The target was the bacterial NTP pyrophosphohydrolase MazG putative catalytic core domain-containing protein.

Target sequence: MNSFDEVVDDRIEKIRSVLQKKAVEYSGNGDRFHNFNVAARIVGSTPEKALQGMMLKHLVSVFDLVEWAQTGDERLSEPMIDEKIGDLINYLILLEAMLKQRVSTNET

Starting minibinder sequence: DIKAFVKSFSASNSRYAILVLLEERFAGKISIKEAIDILKEVYEGQYSERYDYAIDVLEELLAEEEAEEAQ

Here is the predicted structure of the unmutated complex.
């Protein structure tokens, strides 16, 4: 049984684990936004719009969790909740960083 | 099912359909060839210049990938 405080602490640690691992993979001048920049090129848009579109599947997956709660679907499990919620949260953190980078660049 | 999900987007939302598919490719769940094939199937059902353009860019990326593998 997870208390609310335990849920928060566990999520924070999961975020650090994923984002620190990706930072190591892109150490130096690696570009953690590379896939979003490639996607933006493919769809003729901005990296922010590309991230938004790529995140859509994860948003739908989170809505599926809510639907499964209503219907009593056995697919609703702690590992599934962790995975689907975590995917969406990580995308939102990446989006926050991307948006903040844009704002910082424009404030010269 | 990624193909069914992508097909559920209307032509006015083609940019989102392409991006959902690309996320699967970047996660390594499908190949560039599979992504191209899915887009071509969706394109035949719903014309959009965005699908046409995206297929062209993906075919360029596939050719680059195949050339690198041949080295």
């Amino acid at each position: 049984m997870n208390s609310f405080d335990e849920v928060v602490d566990d999520r924070i640690e999961k975020i650090r684990s994923v984002l620190q691992k990706k930072a190591v993979e892109y150490s130096g001048n690696g570009d953690r936004f590379h896939n979003f920049n490639v996607a933006a090129r493919i769809v003729g848009s901005t990296p922010e719009k590309a991230l938004q579109g790529m995140m859509l599947k994860h948003l739908v997956s989170v809505f599926d969790l809510v639907e499964w709660a209503q219907t009593g679907d056995e697919r609703l499990s702690e590992p599934m909740i962790d995975e689907k919620i975590g995917d969406l949260i990580n995308y939102l953190i990446l989006l926050e960083a991307m948006l903040k980078q844009r704002v910082s660049t424009n404030e010269t | 099912d990624i193909k069914a999900f992508v097909k559920s987007f209307s032509a006015s939302n083609s940019r989102y359909a392409i991006l959902v598919l690309l996320e699967e490719r970047f996660a390594g769940k499908i190949s560039i060839k599979e992504a191209i094939d899915i887009l071509k199937e969706v394109y035949e059902g719903q014309y959009s210049e965005r699908y046409d353009y995206a297929i062209d860019v993906l075919e360029e990326l596939l050719a680059e990938e195949e050339a690198e593998e041949a080295q």

All structures and outcomes reported here were predicted computationally, not measured.

## Round 1

The binder substitutions Arg15→Glu + Leu19→Gln + Glu23→Pro ranked worse than the starting design. Originally, Arg15 and Leu19 lay against target Val43, while Glu23 formed a salt bridge with target Lys57 and hydrogen bonds with target His58 and Tyr91. The variant could not be placed reliably. Proline may have distorted the binder's second helix, which carried all three positions, but its effect was not isolated.

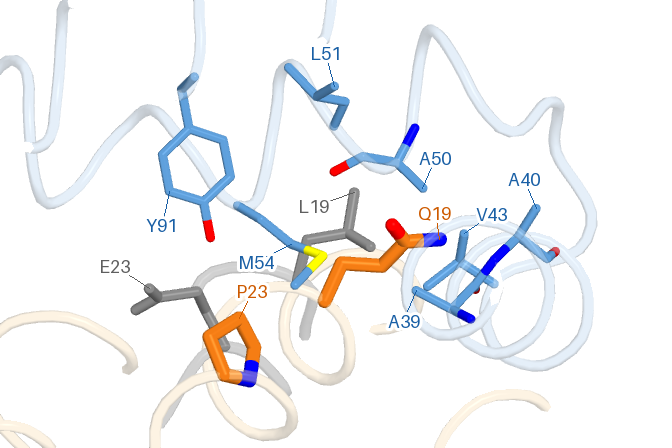
Leu19→Gln + Glu23→Pro overlaid on the earlier pose, with old side chains gray, new ones orange, and target residues, including Val43, Met54 and Tyr91, blue. Dashes in these pictures mark polar contacts in a single prediction; the text follows the consensus of the predictions, so the two can differ.

## Round 2

Phe5→Gln + Val20→Phe + Val57→Trp was predicted to be harmless but no improvement, so the starting design remained the current lead. Binder Phe20 made fuller contact with target Lys57, Trp57 covered target Arg41 and Ile42 as valine had, and position 5 stayed unengaged. Binder Glu60 and Leu61 lost their contacts with target Arg41 and Ile42, respectively, perhaps cancelling any gain.

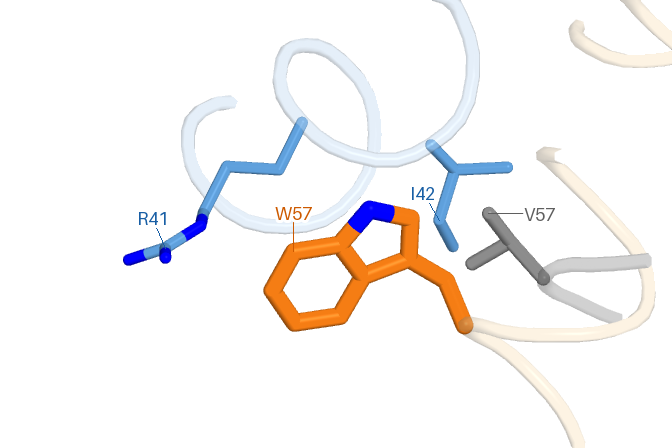
Val57→Trp beside target Arg41 and Ile42.

## Round 3

Phe9→Ser + Phe26→His + Ala54→Tyr underperformed in silico. Binder Phe9 had rested on target Leu56, and Phe26 on target Asn35, Val38, Ala39 and Met54, while Ala54 only grazed target Ile42. The new binding geometry was uncertain, but polar replacements for both phenylalanines plausibly suited these largely nonpolar surfaces less well.

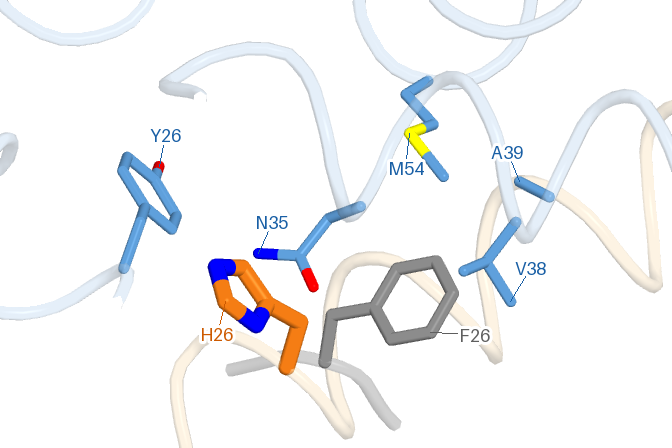
Phe26→His near target Asn35, Val38, Ala39 and Met54.

## Round 4

Leu19→Gly ranked better and became the current lead. Leucine had contacted target Val43, Ala50, Gly53 and Met54, whereas glycine only brushed the last two. Binder Arg15, however, now lay along target Lys49 and hydrogen-bonded to its backbone and to target Gln52. Removing the bulky side chain may have let the helix settle closer to the target.

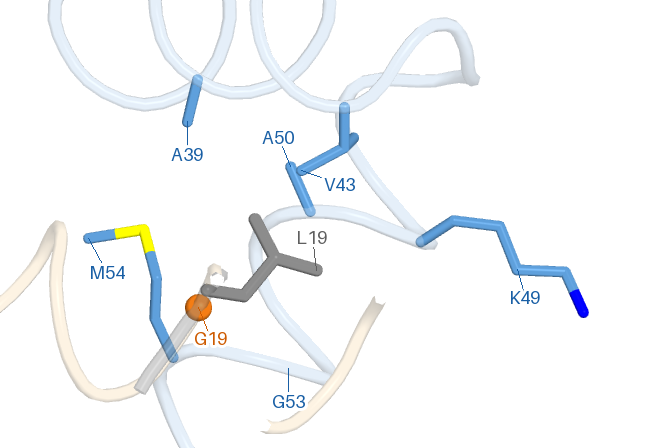
Leu19→Gly facing target Val43, Ala50, Gly53 and Met54.

## Round 5

With Glu24→Trp, predicted binding was far weaker. The substitution removed the binder carboxylate that had paired with target Lys57, and no dependable complex emerged. Loss of that charge pairing, the bulk of the indole ring, or both could account for the drop.

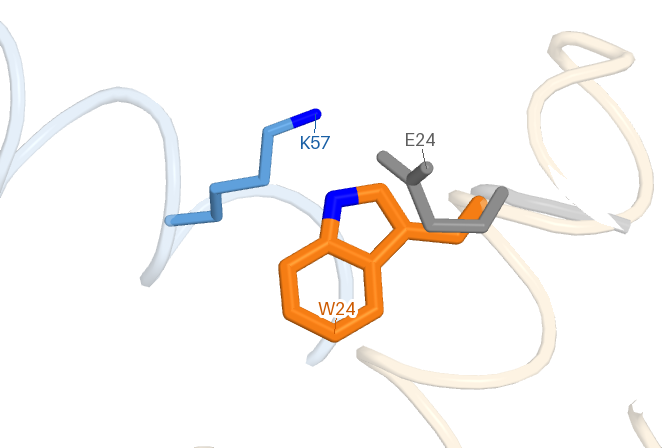
Glu24→Trp beside target Lys57.

## Round 6

Tyr16→Ala + Gly19→Glu + Val20→Leu ranked far worse than the current lead. Binder Tyr16 had covered target Gln52, Gly53 and Leu56, and Val20 had touched target Lys57. The variant's placement was unresolved. Losing the aromatic ring and forcing a charged group toward target Gly53 and Met54 from binder position 19 were both plausible causes.

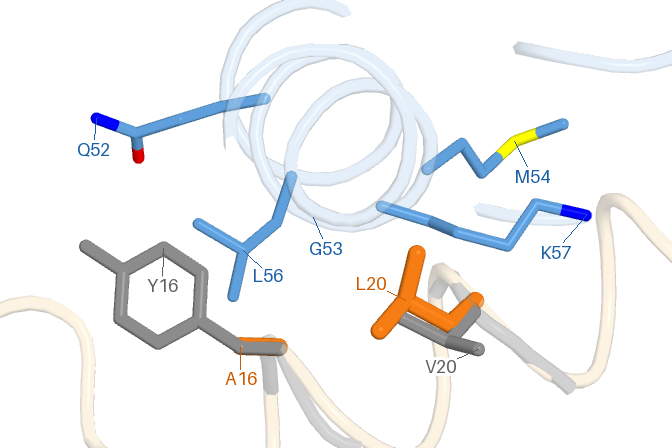
Tyr16→Ala + Val20→Leu overlaid on the earlier pose, near target Gln52, Gly53, Leu56 and Lys57.

## Round 7

The Leu22→Val + Leu58→Ile variant was expected to be a weaker binder. Both new side chains still met target Ile42, and Val22 also retained target Ala39. Elsewhere, binder Phe5 gained contact with target Val60, but binder Arg15 lost its hydrogen bonds and Tyr16 left target Gly53. The β-branched replacements may have shifted how the binder sat.

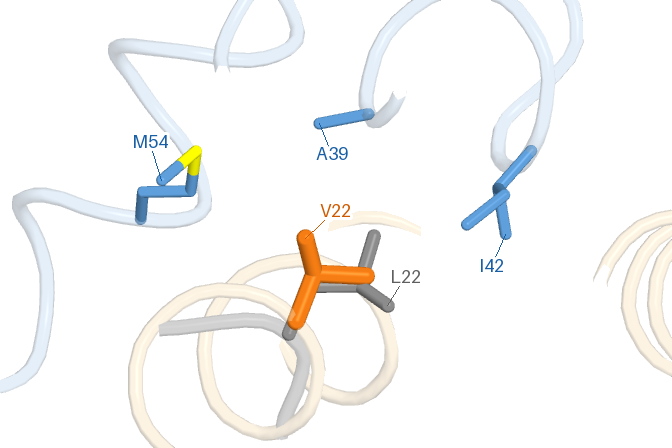
Leu22→Val near target Ala39, Ile42 and Met54.

## Round 8

Glu24→Leu + Leu61→Tyr was predicted to be very harmful. Binder Glu24 had paired with target Lys57 and Leu61 had leaned on target Ile42; the new contacts could not be assigned. As in round 5, removing the acid was a likely contributor, although the larger tyrosine could also have interfered.

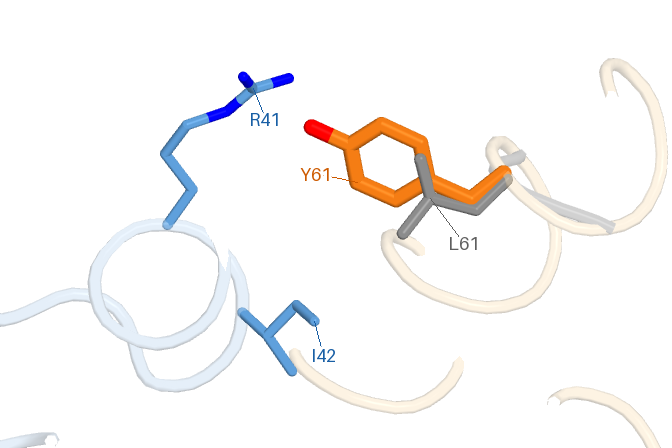
Leu61→Tyr overlaid on the earlier pose, beside target Arg41 and Ile42.

## Round 9

Arg15→Asn + Phe26→Leu + Val57→Phe greatly underperformed the current lead in silico. No trustworthy arrangement was obtained. Asparagine probably lacked arginine's reach to target Lys49 and Gln52, leucine offered no ring to the patch around target Val38, and phenylalanine added bulk by target Ile42. These effects could not be separated.

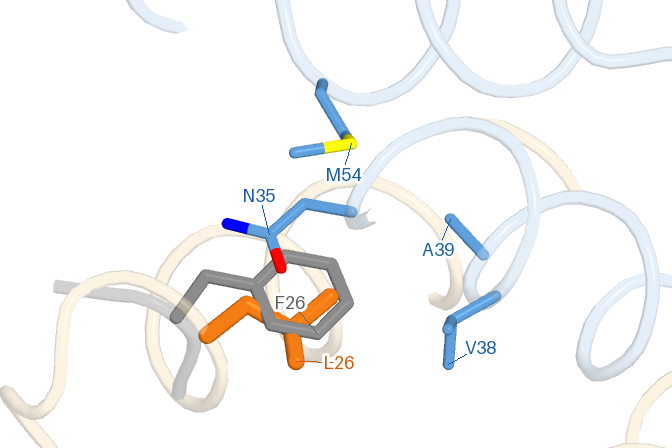
Phe26→Leu overlaid on the earlier pose, near target Asn35, Val38, Ala39 and Met54.

## Round 10

Glu23→Asp strengthened predicted binding and was carried forward. The shorter acid kept the hydrogen bonds to target His58 and Tyr91 and gained contact with target Met54, although it gave up the salt bridge to target Lys57. A shorter reach to the same polar partners may have suited a closely seated helix.

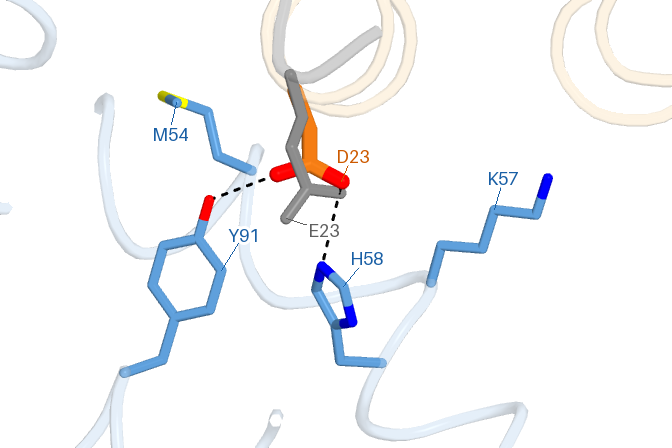
Glu23→Asp among target Met54, Lys57, His58 and Tyr91.

## Round 11

Ile18→Leu + Asp23→Met + Phe26→Ser ranked far worse. Binder Ile18 had sat against target Val43, and the variant had no well-defined position on the target. Methionine could not reproduce aspartate's hydrogen bonds to target His58 and Tyr91, and serine offered little of phenylalanine's nonpolar surface, so either might have been responsible.

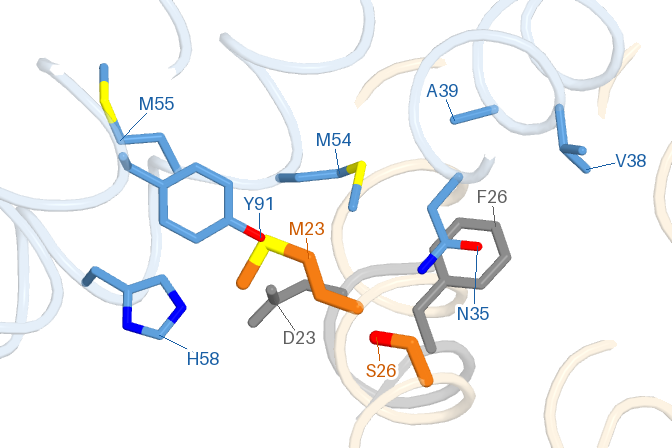
Asp23→Met + Phe26→Ser overlaid on the earlier pose, near target Val38, Met54, His58 and Tyr91.

## Round 12

Gly45→Glu + Tyr53→His was predicted to be helpful, and both substitutions joined the current lead. In the binder's fourth helix, Tyr53 had lain against target Ile42 and Gly44; histidine instead hydrogen-bonded to the backbone of target Arg41. Binder position 45 made no lasting target contact before or after. The new bond may have helped, but neither substitution was tested alone.

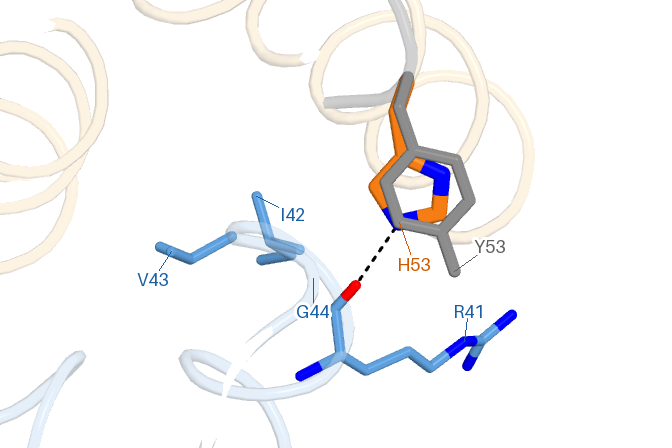
Tyr53→His beside target Arg41, Ile42, Val43 and Gly44.

## Round 13

Arg25→Trp left the ranking about unchanged and was not kept. Arginine had no consistent partner on the target, and tryptophan only skimmed target Ile42, suggesting that this position lay at the margin of the interface.

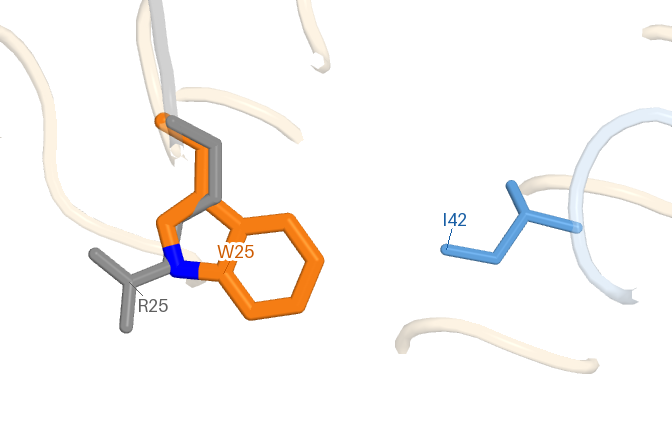
Arg25→Trp near target Ile42.

## Round 14

Val20→Gly + Glu24→Asp + Leu61→Ile outperformed the current lead in silico and replaced it. Binder Gly20 exchanged valine's side-chain contact with target Lys57 for a backbone hydrogen bond. Binder Asp24 preserved the salt bridge to that lysine, and Asp23 gained one, while Ile61 stayed on target Ile42. Smaller side chains may have let oxygen atoms gather around the lysine's positive charge, though the gain belonged to the set as a whole.

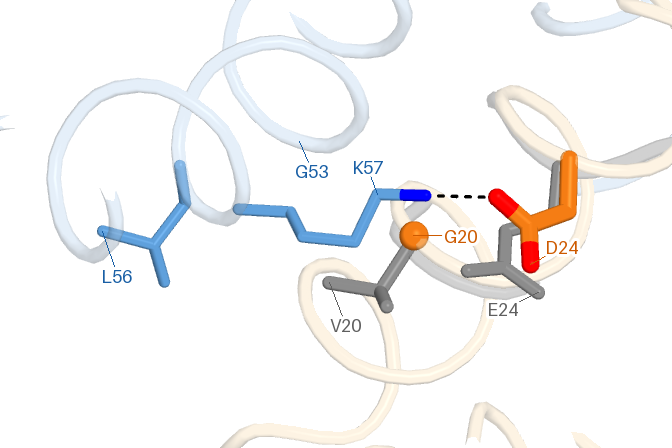
Val20→Gly + Glu24→Asp near target Gly53, Leu56 and Lys57.

## Round 15

Arg15→Leu ranked about the same, so arginine was retained. Leucine gave up the hydrogen bonds to target Lys49 and Gln52 but nestled against target Val43, Lys49 and Gly53, and binder Tyr16 picked up a hydrogen bond to that glutamine. These contacts, with the removal of a positive charge near target Lys49, may have balanced the loss.

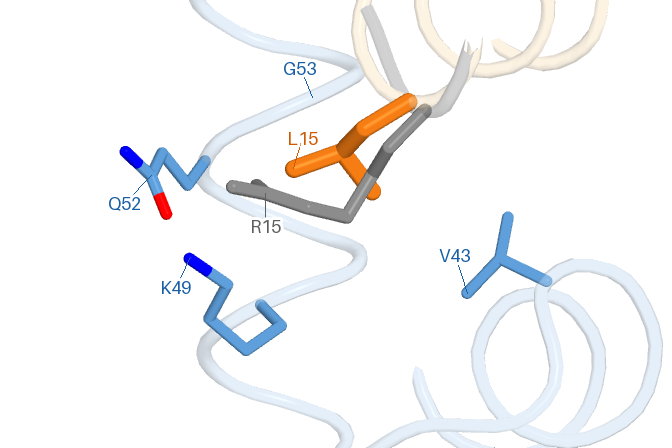
Arg15→Leu among target Val43, Lys49, Gln52 and Gly53.

## Round 16

Gly19→Trp + Asp24→Gln + Phe26→Ser was expected to give a much weaker binder. The modelled complex was too uncertain to show new contacts. Tryptophan probably crowded target Gly53 and Met54, while glutamine removed a charge facing target Lys57 and serine removed the ring by target Val38. Any of these could have contributed.

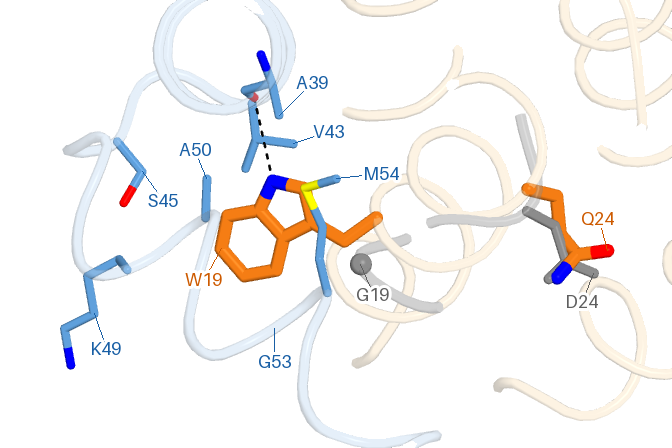
Gly19→Trp + Asp24→Gln, shown with target Val43, Ala50, Gly53 and Met54.

## Final design and target preferences

The best design came from round 14 and ranked far better than the start, with a confidently predicted interface. It carried Leu19→Gly + Val20→Gly + Glu23→Asp + Glu24→Asp + Gly45→Glu + Tyr53→His + Leu61→Ile.

Final sequence: DIKAFVKSFSASNSRYAIGGLLDDRFAGKISIKEAIDILKEVYEEQYSERYDHAIDVLEEILAEEEAEEAQ

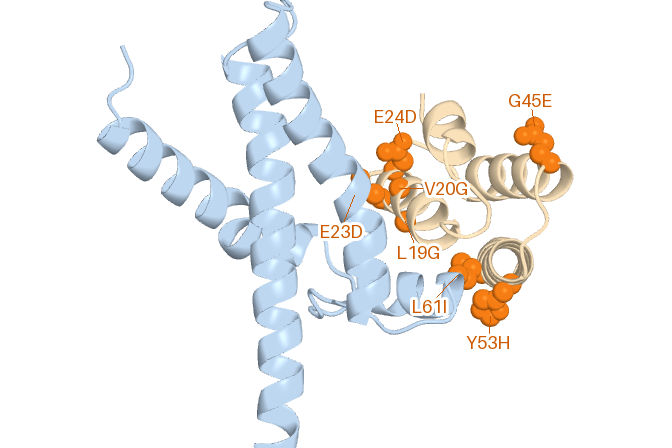
The final complex, with the target pale blue, the binder pale orange, and side chains that differ from the start as orange spheres.

The predictions favored small and acidic residues at the centre of the binder's second helix. Glycine at 19 and aspartate at 23 each helped alone, the latter hydrogen-bonding to target His58 and Tyr91. Binder Gly20 and Asp24, introduced within a combination, joined Asp23 around target Lys57.

Nonpolar contacts flanked this centre: binder Phe9 and Tyr16 on target Leu56, and binder Ile18, Leu22 and Phe26 across target Val38, Ala39, Ile42 and Val43. In the fourth helix, aliphatic residues at 54, 57, 58 and 61 surrounded target Ile42, while binder His53, Glu60 and Glu64 made polar contacts with target Arg41. Binder position 15 accepted arginine or leucine, and 25 tolerated tryptophan.

The predictions disfavored every variant that lacked an acid at binder position 23 or 24, replaced Tyr16 or Phe26, or put a large residue back at 19. Apart from Glu24→Trp, those warnings came from combined substitutions, so their individual costs remained uncertain.